The binder covers a patch of a YciI family protein from Rhodococcus that runs along a helical stretch and onto a neighboring strand and loop. Tryptophan, leucine and proline side chains give this surface a nonpolar part, while glutamates and arginines supply charge around it.

Target sequence: MPQYLVFYTHPDPHGWRTHLEPHLEWIAEHVESGTILASGPTTTHDENRTAALIISASDRRELDELIATDPFTRHGQVTDLTVIEWDPIFGILRDYSSTGGKDTRSVIVHALRETTI

Starting binder, a 72-residue miniprotein: MSRRARLFEAVFATFFGPAGHRDQFSAEDAEYISRFLARHGFDIPAERLLAMSARERRRYWRRVRREYRRRQ

Predicted starting complex, target first:
Amino acid sequence: MPQYLVFYTHPDPHGWRTHLEPHLEWIAEHVESGTILASGPTTTHDENRTAALIISASDRRELDELIATDPFTRHGQVTDLTVIEWDPIFGILRDYSSTGGKDTRSVIVHALRETTI
Amino acid sequence: MSRRARLFEAVFATFFGPAGHRDQFSAEDAEYISRFLARHGFDIPAERLLAMSARERRRYWRRVRREYRRRQ
């Protein structure tokens, strides 16, 4: 199943605080279902807070439908949305990659040989 | 750990975690988290939270998290 890196900015600190707890309930629900693999605030020196998520979806349309149910999205607390499909072939998320369900050691050895490192 | 405990820690970590929020931690943020903590049995004035150093925040976070888990 495809994985997506999702980044966005919260344009309004007051609205962000107002909707934070409902948003975290939504996050917890989708983490428990396995749809959201990770979520958290990102470092910034700007006035507005930013966030990053790792989300599983079958395609971009399904991802957009999911994001639309987020209380932050519903209440205008998401701007500068960036979505990047990626393949986490190394690390603790490798079961969700294109190599999921395979022997990860075999995949790692092959990838290293291909890159001549 | 229960869903409720996970949500408590997530709210607290949003304000006191390592993401670079120090320059963004406002008086309004301190009021919000002070009220949030009060709802969960932790009495601390917003003024005190606003004045905390990074080290004080980490110490307070560990204490509150430990106490909250113990009460569950």

Every structure and outcome here comes from computer prediction, and none has been confirmed by experiment.

In the starting model, the binder's first helix lays Leu7, Ala10, Val11, Thr14 and Phe15 across the target's Trp16, Leu20 and Leu24. A binder loop follows the target's surface from Pro41 to Arg49, and the second helix faces the target's Arg17 and Glu21. This design is the first running best, and each step makes its substitutions on the running best and is compared with it.

The first step puts aspartate in place of the binder's Arg3 and alanine in place of His21. Predicted binding is reduced. Arg3, in the first helix, forms salt bridges with the target's Glu25 and Glu32 and a hydrogen bond to the Glu25 backbone, whereas aspartate brings a negative charge close to Glu32. In the loop, alanine gives up the histidine's contact with the target's Arg49. Charge repulsion is a plausible cause, though the two effects cannot be separated, and neither substitution is kept.

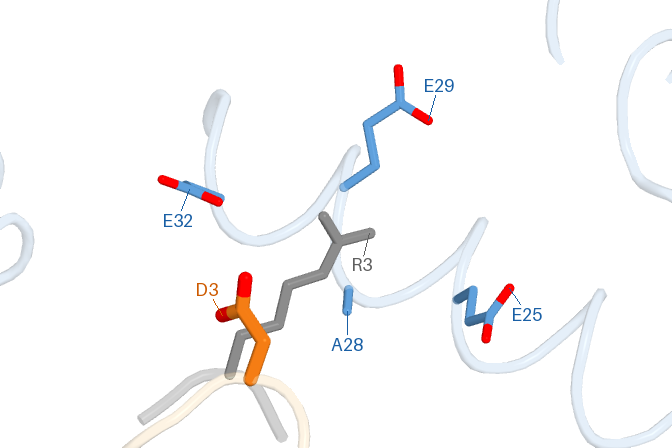
Aspartate in place of the binder's Arg3 near the target's Glu25, Ala28, Glu29 and Glu32, with the old side chain gray, the new one orange and target residues blue. The close-ups each come from a single predicted structure, whose polar contacts are dashed; the description keeps to bonds found in a majority of the models.

Next come tyrosine in place of Asp29 and tyrosine in place of Arg39, both in the binder's second helix. The pair is predicted to diminish binding sharply. In the running best, Asp29 forms salt bridges with the target's Arg17 and Arg49, and Arg39 forms one with Glu21. Neutral tyrosines cannot replace those charge pairings, which may explain the loss, but the variant cannot be placed reliably on the target, so its own contacts are unknown.

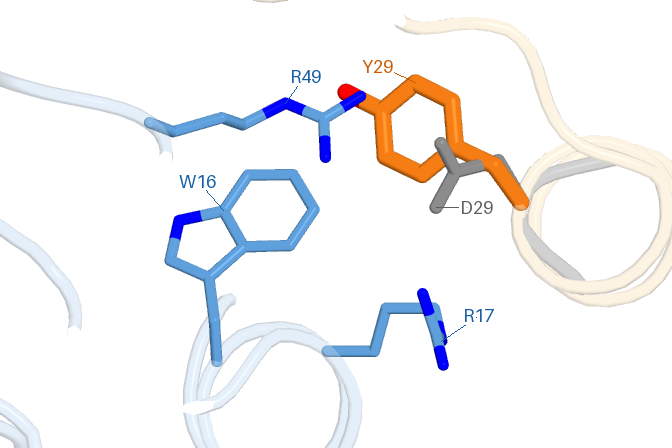
Tyrosine in place of the binder's Asp29, overlaid on the earlier design's pose beside the target's Trp16, Arg17 and Arg49.

With arginine in place of the binder's Tyr32, predicted binding is much weaker. The tyrosine, also in the second helix, rests against the target's Arg17 and hydrogen bonds to Glu21. Arginine could in principle pair with that glutamate, but it would also trade an aromatic ring for a positive charge beside Arg17. This remains an inference, since the variant has no trustworthy bound arrangement. The starting design is still the running best.

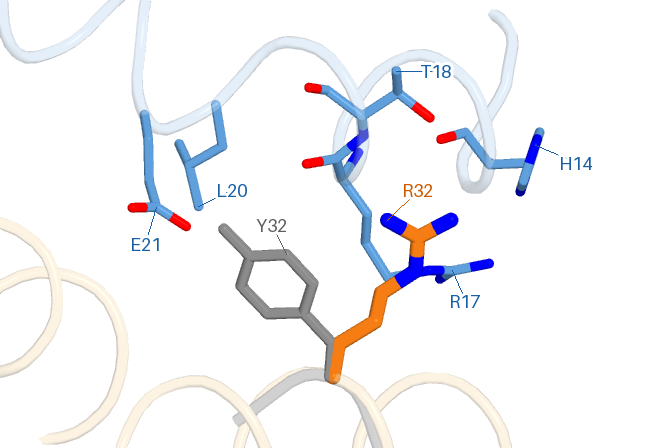
Arginine in place of the binder's Tyr32, overlaid on the earlier pose with the target's His14, Arg17, Thr18, Leu20 and Glu21.

The following step places glycine in place of Gln24 and threonine in place of Ser26 in the binder's loop. Predicted binding is essentially unchanged. Gln24 lies against the target's Asp46 and Glu47 and hydrogen bonds to their backbone, and glycine loses all of this. Threonine, like the serine before it, only grazes the target's Arg17. The glutamine's contacts therefore seem to contribute little, and the pair is set aside.

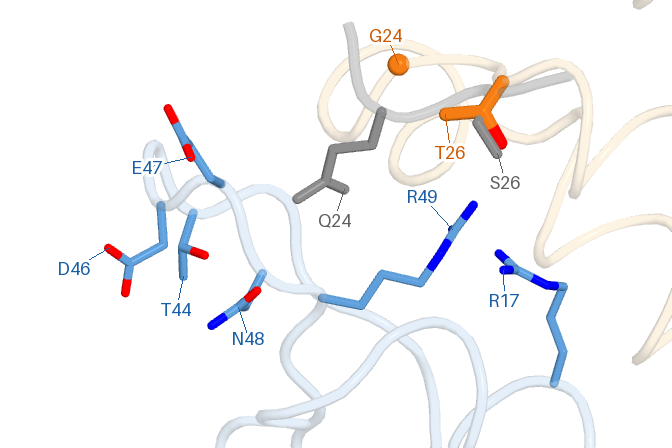
Glycine in place of the binder's Gln24 and threonine in place of Ser26, with the target's Arg17, Thr44, Asp46, Glu47 and Arg49.

Isoleucine in place of Thr14, in the binder's first helix, is expected to enhance affinity. Threonine touches only the target's Trp16, while isoleucine keeps that contact and also reaches Leu24 and Pro41. Both side chains branch near the backbone, but isoleucine is longer and has no hydroxyl, so it probably fills this nonpolar site better. Elsewhere, the binder's Arg3 gains contact with the target's Ala28, and Gln24 loses its hydrogen bond to the backbone of the target's Asp46. This design becomes the running best.

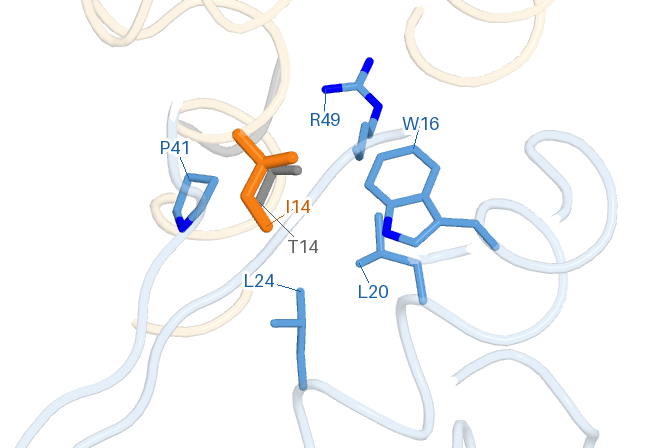
Isoleucine in place of the binder's Thr14 among the target's Trp16, Leu20, Leu24, Pro41 and Arg49.

Glutamine in place of the binder's Arg22 leaves predicted binding about where it was. This loop arginine sits near the like-charged Arg49 of the target, and glutamine removes that proximity without finding a lasting partner. The binder's Gln24 also recovers its hydrogen bond to the target's Asp46 backbone. Neither change registers, so Arg22 stays.

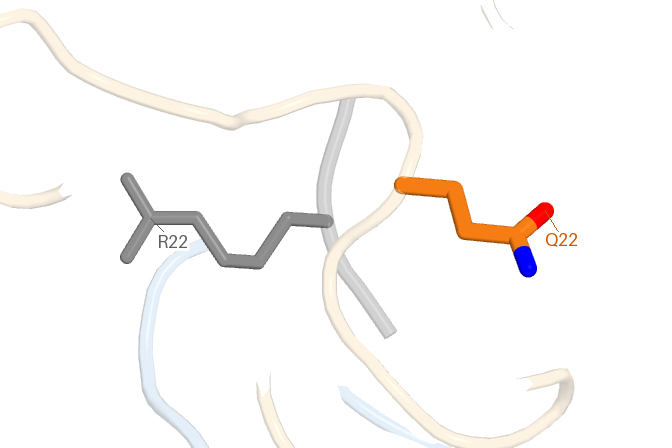
Glutamine in place of the binder's Arg22, with the old binder overlaid on the new pose and no target residue near enough to draw.

Another step tries phenylalanine in place of the binder's Asp29, and predicted binding is greatly reduced. The aspartate's salt bridges with the target's Arg17 and Arg49 are impossible for phenylalanine, and the modelled complex becomes too uncertain to read. Because this substitution comes alone, it shows that replacing Asp29 can be enough for a large predicted loss. A small acid apparently suits the site between the arginines far better than a bulky neutral ring.

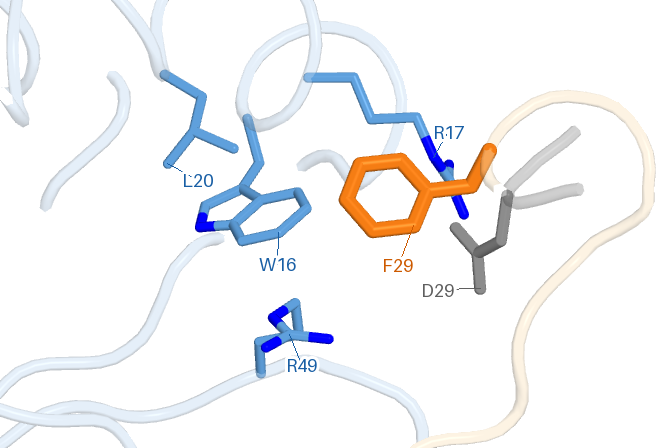
Phenylalanine in place of the binder's Asp29, shown with the target's Trp16, Arg17, Leu20 and Arg49.

With glutamate in place of the binder's Arg22, predicted binding holds level. Reversing the charge might seem a way to attract the target's Arg49, but the glutamate makes no consistent contact with the target. Positive, neutral and negative side chains all fare alike here, suggesting that this loop position is too peripheral to matter. The Ile14 design remains the running best.

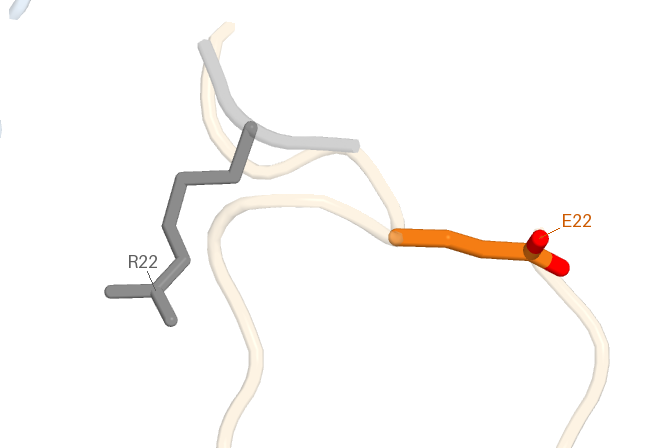
Glutamate in place of the binder's Arg22, with the old binder overlaid on the new pose and no target residue within drawing range.

Methionine in place of Ile33 and tyrosine in place of His40 arrive together in the binder's second helix. Predicted binding is improved. Neither position is in regular contact with the target, before or after. Farther away, the binder's Leu7 shifts from the target's Glu25 to Glu21, Arg3 leaves the target's Ala28, and a salt bridge from the binder's Arg6 to the target's Glu32 disappears. The helices may settle a little differently, but the contacts do not explain the gain or show which substitution supplies it. Both join Ile14 in the running best.

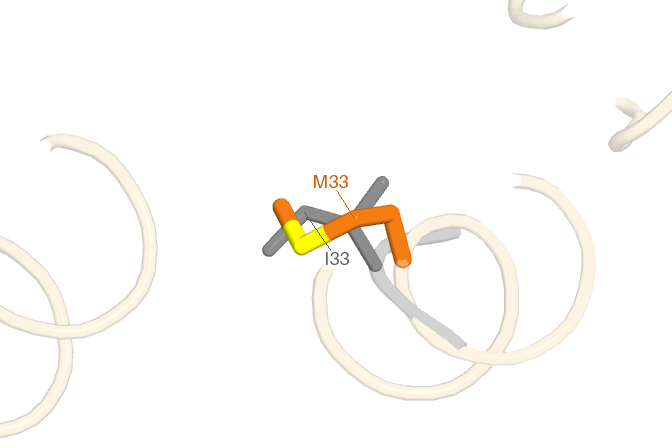
Methionine in place of the binder's Ile33, with no target residue close enough to appear.

Phenylalanine in place of the binder's Ala19 is expected to reduce affinity. The loop alanine sits against the target's Pro41, whereas phenylalanine loses that contact and meets Thr43 instead. A methyl group likely lets the loop lie close to the target in a way that the large ring does not. Ala19 is retained.

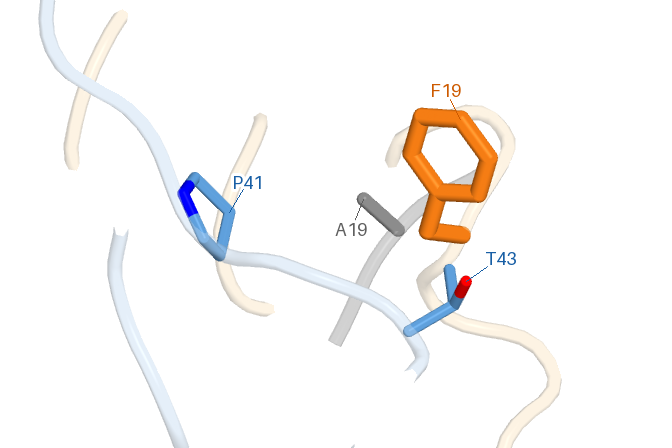
Phenylalanine in place of the binder's Ala19, beside the target's Pro41 and Thr43.

The next step combines histidine in place of the binder's Arg3 with lysine in place of Gln24, and predicted binding shows no real change. Histidine stays against the target's Glu25, with a hydrogen bond replacing the arginine's salt bridge. Gln24 by now only brushes the target's Asp46 and Glu47, while lysine leans on Glu47 and forms a salt bridge with it. The effects may cancel or may both be small, and the pair is not carried forward.

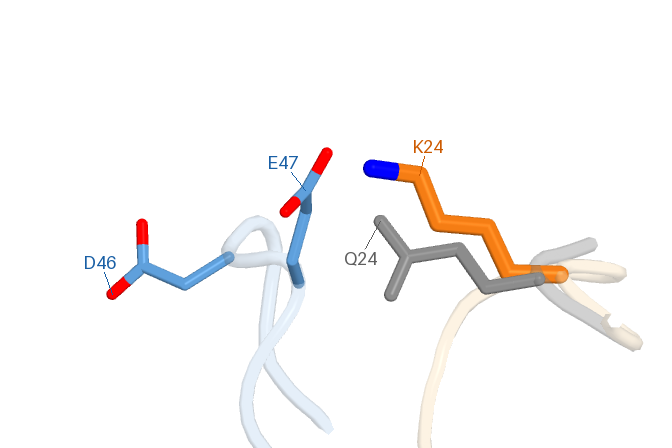
Lysine in place of the binder's Gln24, next to the target's Asp46 and Glu47.

Arginine in place of the binder's Gln24, this time alone, also leaves predicted binding unchanged. Where glutamine skims the target's Asp46 and Glu47, the longer arginine skims Thr44, Asn48 and Arg49 as well, without gripping any of them. Having acidic neighbors evidently does not guarantee a useful salt bridge, and Gln24 stays.

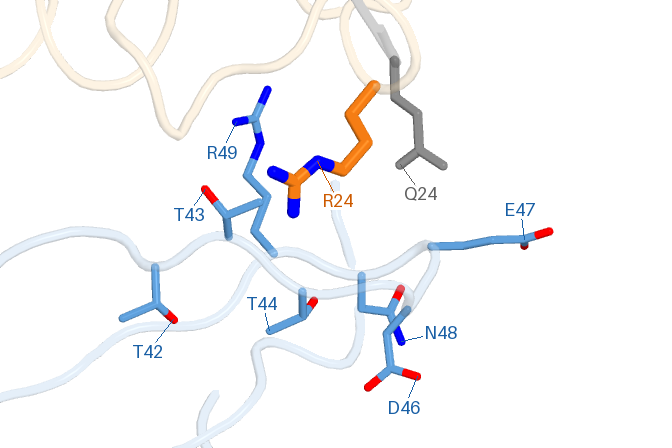
Arginine in place of the binder's Gln24, along the target's loop from Thr42 to Arg49.

For glutamine in place of the binder's His21, predicted binding is much the same. In the running best, this loop histidine rests on the target's Thr44. Glutamine instead lies against Arg49 and hydrogen bonds to the Asn48 backbone, while the binder's Ala10 picks up contact with the target's Leu24. It looks like an even exchange of contacts, and the substitution is not adopted.

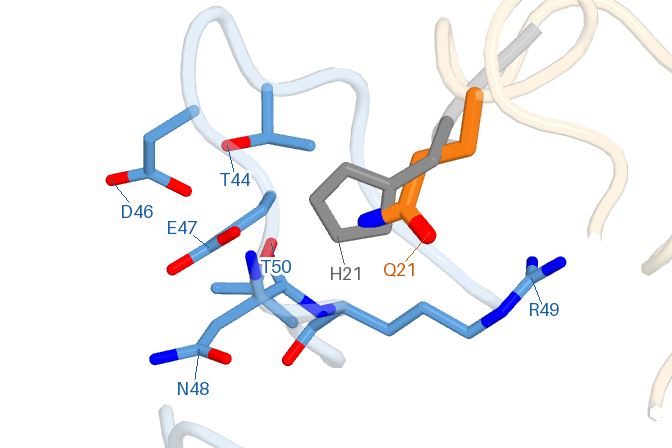
Glutamine in place of the binder's His21, with the target's Thr44, Asp46, Glu47, Asn48, Arg49 and Thr50.

Tyrosine in place of the binder's Gln24, together with valine in place of Asp29, is predicted to diminish binding severely. Tyrosine drops the glutamine's faint contacts with the target's Asp46 and Glu47. Valine loses the salt bridges to the target's Arg17 and Arg49 and only just reaches Arg17, and a gained contact between the binder's Ala10 and the target's Leu24 does not compensate. Given the earlier tolerance at position 24 and sensitivity at 29, valine is the likelier cause, though it is not tested alone. The running best keeps both original residues.

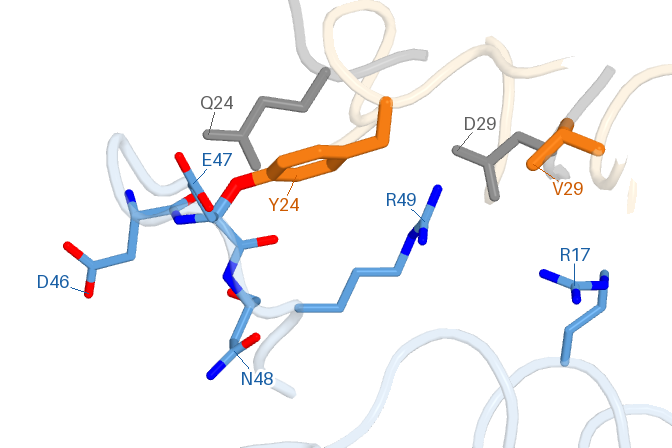
Tyrosine in place of the binder's Gln24 and valine in place of Asp29, with the target's Arg17, Asp46, Glu47, Asn48 and Arg49.

With leucine in place of Phe12, in the binder's first helix, predicted binding is stronger. Neither side chain makes lasting contact with the target, so the contacts offer no explanation. Leucine favors helices and might fit better within the binder, but that is conjecture. Leu12 is carried into the running best.

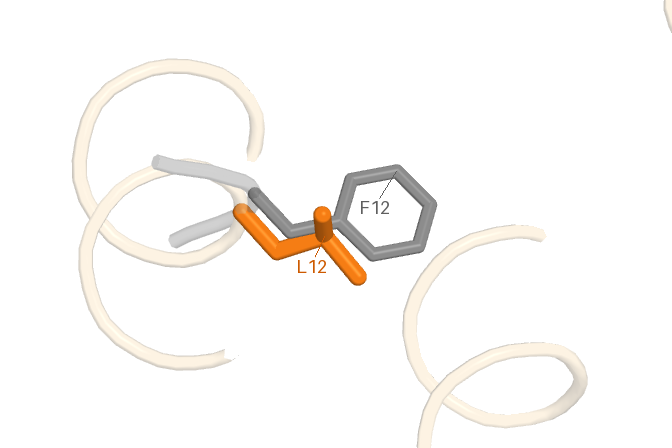
Leucine in place of the binder's Phe12, with no target residue near enough to show.

Lysine in place of Arg6, in the same binder helix, makes no appreciable difference to predicted binding. The arginine is only loosely in touch with the target's Ala28 and Glu32, while lysine forms a salt bridge with Glu32. The binder's Arg3 also gains contact with Ala28 and a salt bridge to Glu32. Charge pairs at this edge of the interface may be too exposed to add much, and Arg6 is kept.

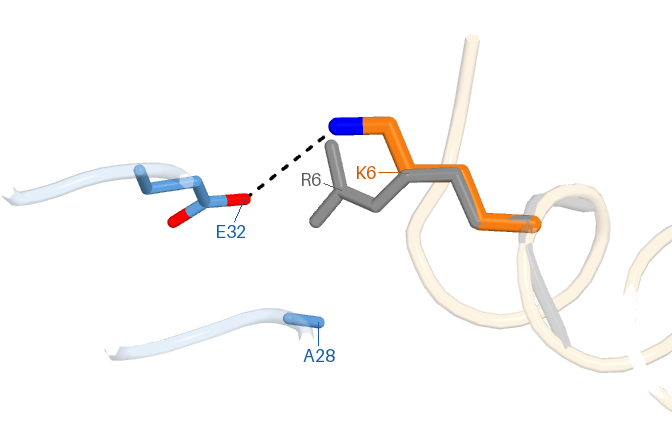
Lysine in place of the binder's Arg6, near the target's Ala28 and Glu32.

The overall best design carries leucine in place of Phe12, isoleucine in place of Thr14, methionine in place of Ile33 and tyrosine in place of His40. Its predicted binding is far stronger than the starting design's, and its interface is modelled with confidence.

Final binder sequence: MSRRARLFEAVLAIFFGPAGHRDQFSAEDAEYMSRFLARYGFDIPAERLLAMSARERRRYWRRVRREYRRRQ

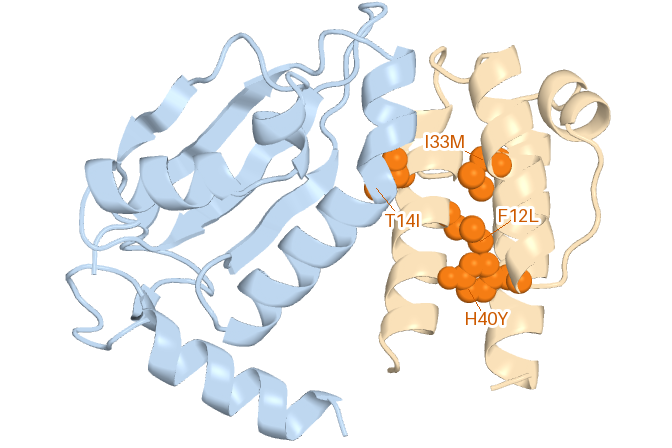
The whole final complex, with the target pale blue, the binder pale orange and the side chains that differ from the start as orange spheres.

For this target, the predictions favor nonpolar side chains over its Trp16, Leu20, Leu24 and Pro41. The binder's Leu7, Ala10, Ile14 and Phe15 provide that cover, with isoleucine preferred to threonine at 14, and the small Ala19 fits against the target's Pro41 and Thr42. On the second helix, they favor an aspartate at 29 to bridge the target's Arg17 and Arg49, and a tyrosine at 32 to lie on Arg17 and hydrogen bond to Glu21. The binder's Phe36 and Arg39 also meet that glutamate, and Arg3 pairs with the target's Glu25, although their individual worth is untested. Leu12 and the Met33 and Tyr40 pair are favored without directly engaging the target, whereas extra polar contacts from binder positions 6, 21 and 24 bring no predicted gain. The choices to avoid are a neutral, hydrophobic side chain at 29, arginine at 32, a bulky ring at 19 and, less certainly, an acid at 3 facing the target's glutamates.